Engineer: The target is S-protein homolog 21 from Arabidopsis thaliana, and its site is made mostly of loops.

Target sequence: KKSTITVKNELNPKNKNILKVHCKSKNNDIGVKYLKIGEVMSFSFKTNFWGTTEFWCNLYKGPDYKRYRGITAYQAIGLFAKDGSSYNWLARDDGIYFHKDSLPSYYKTYWL

Starting minibinder, 80 residues: MTEEEAKRRMIRRLMRNVRSRARAYGIKDVDYDEAERRAVAKVERFVADARAAGLDVLPAMEAMMEEPDNFDPKRHRRLQ

Predicted structure:
Amino acid sequence: KKSTITVKNELNPKNKNILKVHCKSKNNDIGVKYLKIGEVMSFSFKTNFWGTTEFWCNLYKGPDYKRYRGITAYQAIGLFAKDGSSYNWLARDDGIYFHKDSLPSYYKTYWL
Amino acid sequence: MTEEEAKRRMIRRLMRNVRSRARAYGIKDVDYDEAERRAVAKVERFVADARAAGLDVLPAMEAMMEEPDNFDPKRHRRLQ
Repeated sequence: KKSTITVKNELNPKNKNILKVHCKSKNNDIGVKYLKIGEVMSFSFKTNFWGTTEFWCNLYKGPDYKRYRGITAYQAIGLFAKDGSSYNWLARDDGIYFHKDSLPSYYKTYWL
Repeated sequence: MTEEEAKRRMIRRLMRNVRSRARAYGIKDVDYDEAERRAVAKVERFVADARAAGLDVLPAMEAMMEEPDNFDPKRHRRLQ
């Protein structure tokens, strides 16, 4: 059963800012995605046998993409890693929020 | 290389990865006895699955050991 990473643009709809998202691992580049307000990008993966799978995402606020944040969107912790979960990241005006599966979201970090 | 030696190498790599990930992420309370039990079980499960599939076990183990890690420890040092 695969795990999923999602990133959603929840920025203020009055500004219509595009969210630029670039996720990758050491061995896989998901590519650059541009998300309108409310849009979600997602991709699925399984942890490798060696328990070292990790995905990194850089998020940039439009229109000039000068405000940004790098996040570790998923990290396996060796033999304790499990597949089958969703890791959901929400870009909001005041920062980046996160929730796993259907659990409540919470604030993770601020925009640089 | 014998099958037993390949098992030991795979177990050592799994344990090395747990230690390096714990260090990179600042995790201090890892149960290394449980990690080792899981490493042994994971390698034995791999061998059992290979046999059930009719594969030559040692070549299957060697091919698995050639898979690269999907982890760059340098990225985490910059985040700390």

How do they meet?

Analyst: The binder's three helices cover target Phe49, Trp50, Leu79 and Phe80, while its C-terminal loop lies along a more polar patch around target Asn27, Thr52 and Glu54. All structures and outcomes here are computed predictions, untested by experiment.

Engineer: The starting design is our baseline. What is the expected affinity change for K42Y?

Analyst: A predicted decrease. Binder Lys42, in helix 2, rests against target Phe49, and with tyrosine there the binder cannot be placed reliably. A rigid ring may fit less easily than lysine's flexible chain. The baseline stays.

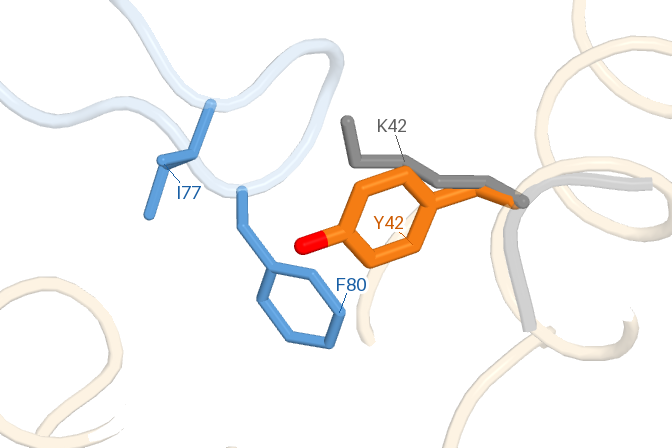
K42Y with the old binder overlaid on the new pose, showing the old side chain in gray, the new in orange, and target Ile77 and Phe80 in blue. The close-ups each come from a single predicted structure, whose polar contacts are dashed; only those that persist from model to model count as bonds in the text.

Engineer: Would R21Y+K42Y+D69F outcompete the baseline?

Analyst: No, it is predicted to lose badly. Binder Arg21, in helix 1, hydrogen-bonds to the backbone of target Thr52, Thr53 and Ala76 and forms a salt bridge with Glu54. Binder Asp69, in the C-terminal loop, touches target Asn27 and Thr52. The variant has no dependable pose. Aromatic rings may disrupt this polar network, but K42Y is unfavorable alone, so the blame cannot be divided. All three are dropped.

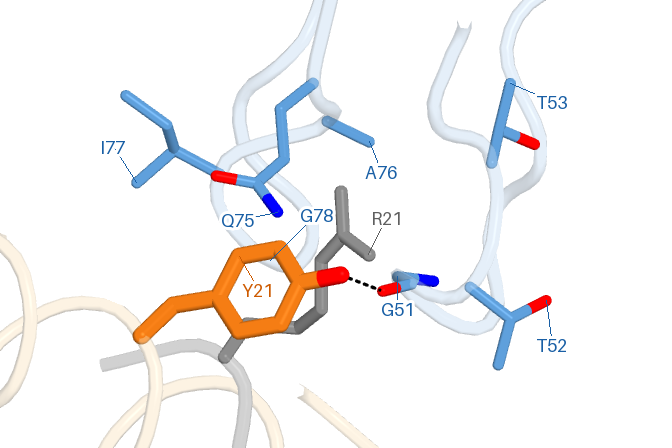
R21Y beside target Gly51 to Thr53 and Gln75 to Gly78.

Engineer: Does M64P+P68S+H76R reduce the binder's hold on the target?

Analyst: Yes, the modelled hold is greatly reduced, so the baseline stands. Binder Met64, in helix 3, contacts target Phe49 and Trp50. In the binder's following loop, Pro68 only grazes the target, while His76 hydrogen-bonds to target Glu54. No clear binding arrangement emerges afterward. Proline may distort the helix, though any of the three mutations could contribute.

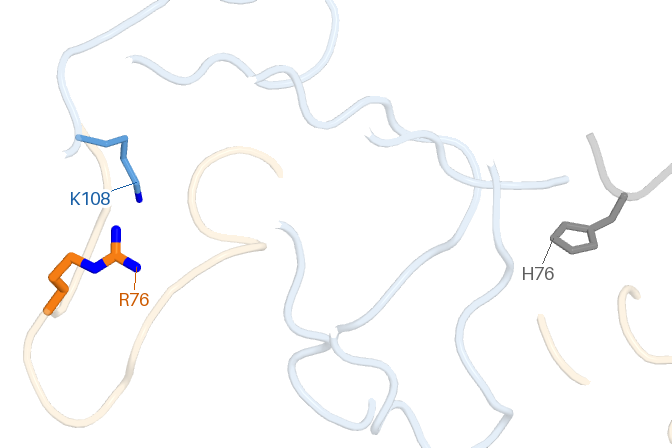
H76R near target Lys108, with the old binder overlaid on the new pose.

Engineer: Can K28H+L55E be regarded as beneficial for engaging the target?

Analyst: Yes, it is predicted to be beneficial, and it becomes the baseline. Both positions lie in binder loops and make no lasting contact with the target before or after, so the contacts do not explain the gain.

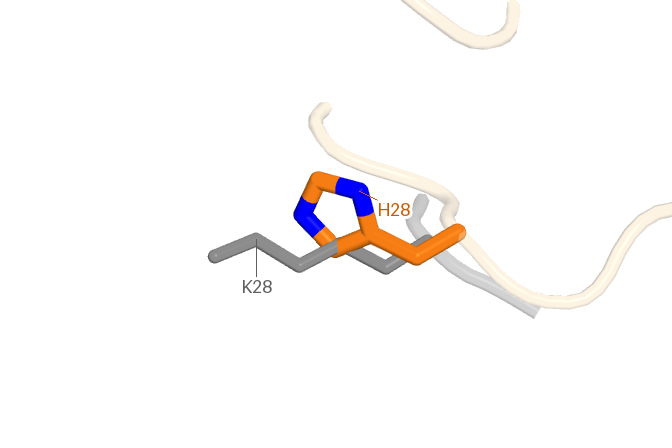
K28H, with no target residue near enough to draw.

Engineer: Any binding benefit from E34M+E67I?

Analyst: None. It is a large predicted liability and is discarded. Binder Glu34, in helix 2, leans on target Phe80, and binder Glu67, in the C-terminal loop, brushes target Trp50. With both acids replaced, the binder's placement becomes uncertain. Added hydrophobic surface might encourage competing orientations, but neither mutation is tried alone.

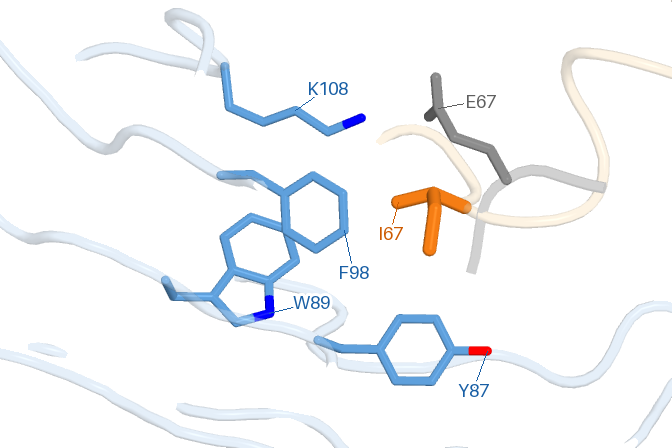
E67I near target Tyr87, Trp89, Phe98 and Lys108, with the old binder overlaid on the new pose.

Engineer: What is the expected affinity change for the reversal H28K?

Analyst: None to speak of is predicted. Neither residue at binder position 28 touches the target steadily. Since binder Glu55 remains, this suggests that L55E accounts for the gain from K28H+L55E. The baseline keeps both His28 and Glu55.

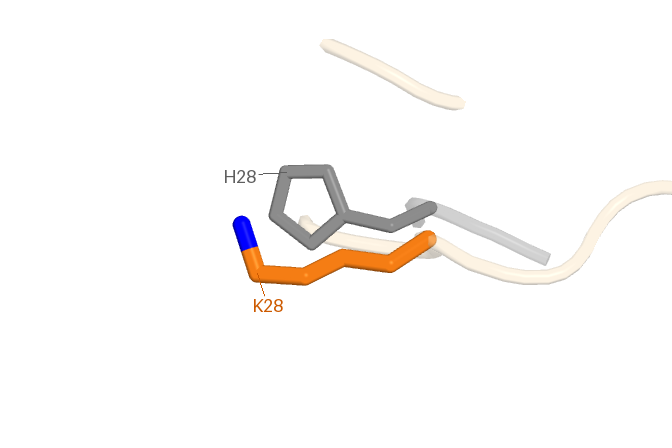
H28K, with no target residue within drawing range.

Engineer: Would A35V outcompete the baseline?

Analyst: Plausibly not; the predictions make them evenly matched. At this spot in binder helix 2, alanine and valine both sit against target Phe80, so there seems to be room for a little more bulk but no reward for it. The binder keeps Ala35.

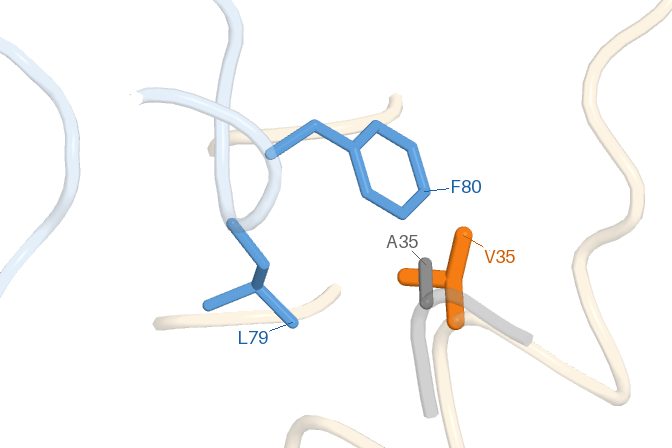
A35V beside target Leu79 and Phe80.

Engineer: Does R21L+M64Q+N70D loosen the binder's hold?

Analyst: No, the modelled hold becomes firmer, and this is the new baseline. Binder Leu21 trades arginine's bonds to the target backbone for packing against target Gln75 and Ile77. Binder Gln64 keeps methionine's contacts with target Phe49 and Trp50. In the binder's C-terminal loop, Asp70 retains asparagine's bonds to target Lys26, Asn27 and Thr52, loses one to Ser25, and adds bonds to the Asn27 side chain and Glu54 backbone. A carboxylate accepts hydrogen bonds well and may suit this patch, but this round cannot apportion the credit.

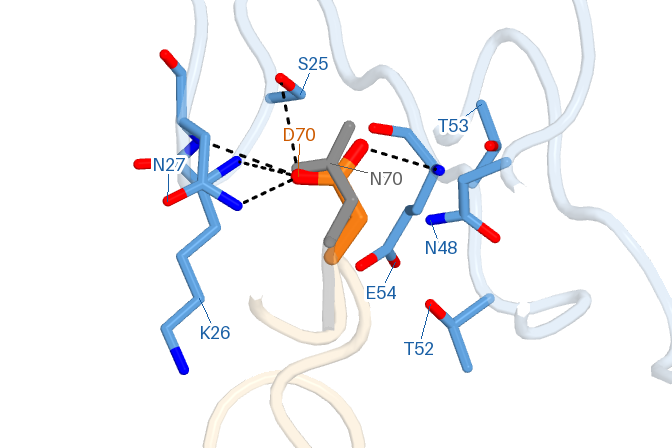
N70D among target Ser25 to Asn27, Asn48 and Thr52 to Glu54.

Engineer: Can Q64M+D70N, which undoes two of those, be regarded as beneficial?

Analyst: No, it is predicted to be detrimental, so the binder keeps Gln64 and Asp70. Position 64 makes the same contacts either way, whereas binder Asn70 lacks aspartate's bonds to target Asn27 and Glu54. Neighboring binder Phe71 also loses its backbone pairing with target Thr52. That points toward position 70, although only the pair is shown to matter.

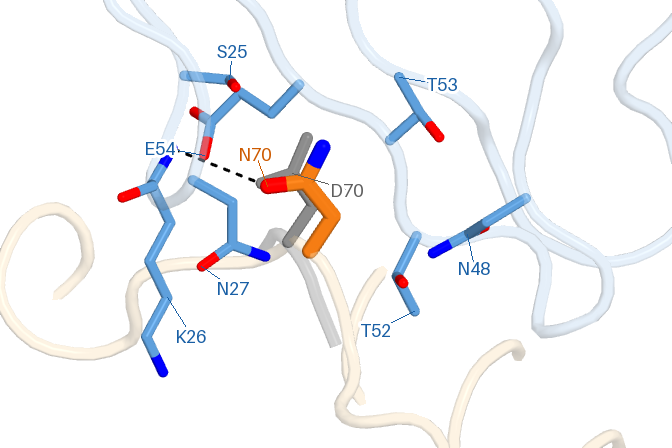
D70N among target Ser25 to Asn27, Asn48 and Thr52 to Glu54.

Engineer: Any binding benefit from N17F+V30G?

Analyst: None. It is a predicted liability, and the baseline stays. Binder Asn17, in helix 1, hydrogen-bonds to the backbone of target Trp50. Phenylalanine lies against target Trp50 and Thr52 but cannot supply that bond. In a binder loop, Gly30 gives up most of valine's contact with target Phe80. Either loss could be responsible.

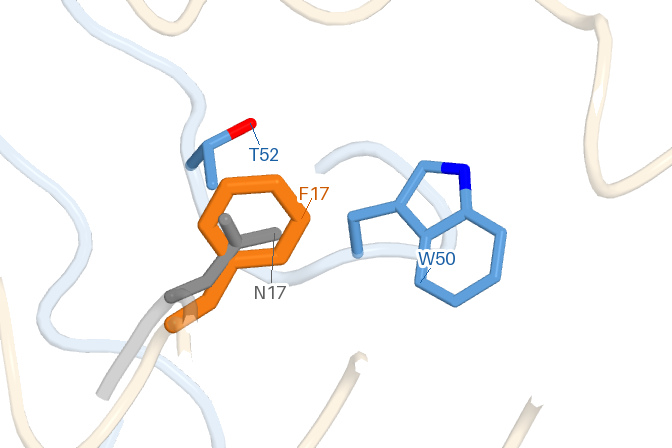
N17F beside target Trp50 and Thr52.

Engineer: What affinity change is expected for L21K?

Analyst: A predicted increase, and the mutation joins the baseline. Binder Leu21 offers only packing, against target Gln75 and Ile77. Lysine still touches Ile77, lies along Thr52, and hydrogen-bonds to the backbone of target Gly51, Thr53 and Ala76. It probably combines two useful features, a hydrocarbon stem for packing and a charged tip for backbone carbonyls. Binder Tyr25 also regains a hydrogen bond to target Glu54.

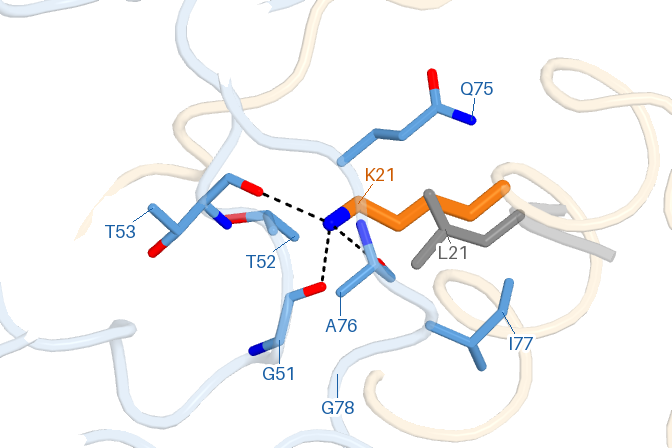
L21K between target Gly51 to Thr53 and Gln75 to Gly78.

Engineer: Would M15I+N17I outcompete that baseline?

Analyst: No, it is predicted to lose by a wide margin, and both mutations are dropped. In binder helix 1, position 15 only skims target Leu79 with either residue. Binder Ile17 touches target Trp50 and Thr52 but forfeits asparagine's hydrogen bond, and binder Lys21 loses its bonds to target Gly51 and Thr53. Both hydrophobic replacements at position 17 accompany a decline, which suggests the polar bond matters, though each comes with a second mutation.

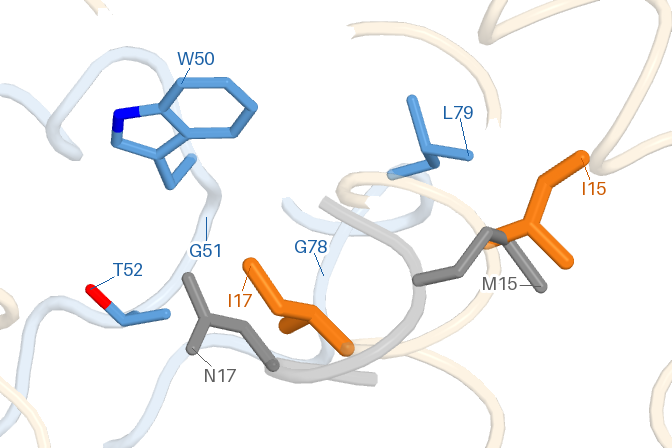
N17I and M15I near target Trp50 to Thr52, Gly78 and Leu79.

Engineer: Does F46Y+D72A+R75G reduce how well the binder holds on?

Analyst: Yes, the computed hold is reduced, leaving the baseline unchanged. In binder helix 2, Tyr46 meets target Phe49 as phenylalanine does. In the binder's C-terminal loop, Ala72 keeps aspartate's contact with target Lys26, but Gly75 loses arginine's contact with target Trp56. Bonds from binder Asp69 to target Asn27 and from binder Asp70 to target Lys26 also vanish, although new contacts form nearer the C terminus. Glycine may slacken the loop, but its effect is not isolated.

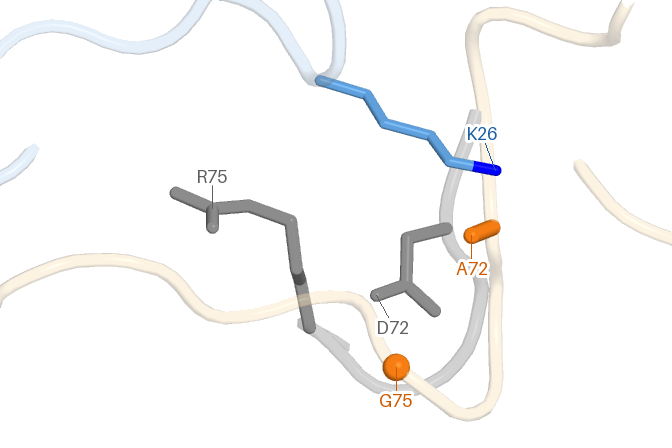
R75G and D72A near target Lys26, with the old binder overlaid on the new pose.

Engineer: Can Y25L be counted as beneficial for engaging the target?

Analyst: No, it is predicted to be detrimental. Binder Tyr25, in helix 1, hydrogen-bonds to target Glu54 and rests against Glu54, Gln75 and Ala76. Leucine retains only the Gln75 contact, probably because it lacks the ring's reach and its hydroxyl. Tyrosine stays.

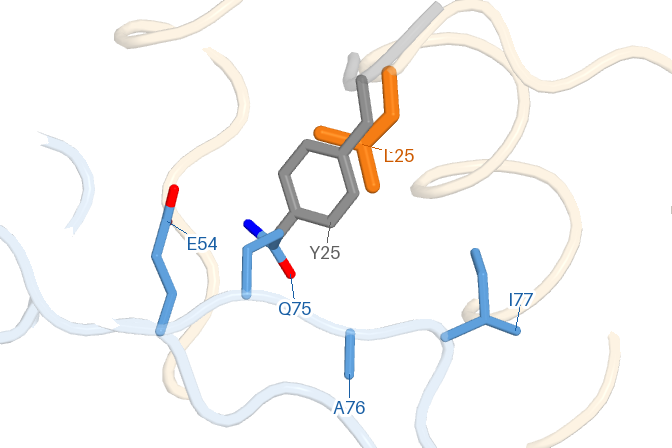
Y25L beside target Glu54 and Gln75 to Ile77.

Engineer: Any binding benefit from R75I?

Analyst: None. The prediction marks it as a liability, so the binder keeps Arg75. Isoleucine preserves the contact with target Trp56 and adds one with Lys26, yet binder Asp70 loses its bonds to target Ser25 and Lys26. The long, charged arginine may help seat this loop in a way that neither isoleucine nor glycine does.

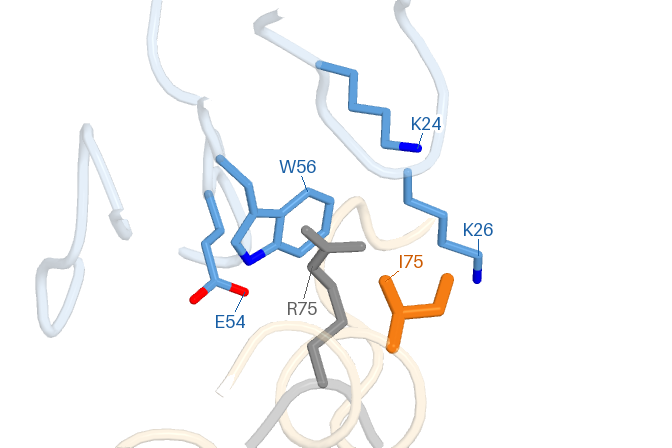
R75I near target Lys24, Lys26, Glu54 and Trp56.

Engineer: Which design comes out best overall?

Analyst: The one carrying R21K+K28H+L55E+M64Q+N70D relative to the start. It is predicted to bind far better than the starting design, with a confidently modelled interface.

Final sequence: MTEEEAKRRMIRRLMRNVRSKARAYGIHDVDYDEAERRAVAKVERFVADARAAGEDVLPAMEAQMEEPDDFDPKRHRRLQ

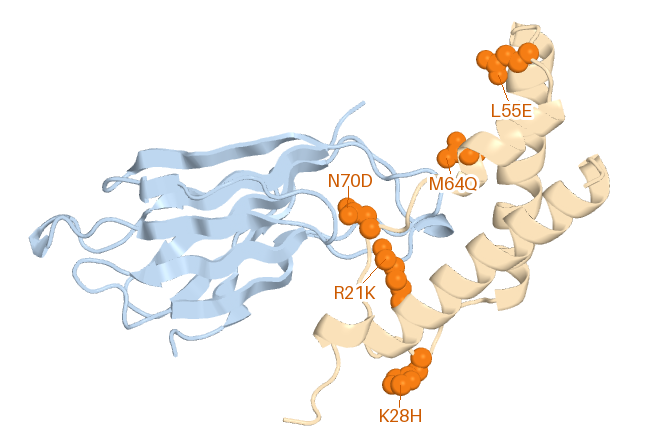
The final complex, with the target in pale blue, the binder in pale orange and side chains that differ from the start as orange spheres.

Engineer: So what does this target want from a binder?

Analyst: The predictions favor broad packing beside a precise polar network. Binder Met10, Leu14, Lys42, Phe46, Gln64 and Met65 cover target Phe49 and Trp50, while binder Val18, Glu34, Ala35 and Arg38 cover target Leu79 and Phe80.

Along binder helix 1, they favor hydrogen-bond donors: asparagine at 17 and lysine at 21 for the target's loop backbone, and tyrosine at 25 for target Glu54. In the binder's C-terminal loop, they favor Asp70, tried together with Gln64, against target Ser25 to Asn27, and Arg75 over target Trp56, with binder His76 bonding to target Glu54. Away from the interface, binder Glu55 appears helpful for reasons the contacts do not reveal.

They disfavor tyrosine at binder position 42, leucine at 25 and isoleucine at 75. Combined mutations also caution against proline in helix 3 and hydrophobic replacements for binder Asn17 or the Glu34 and Glu67 pair.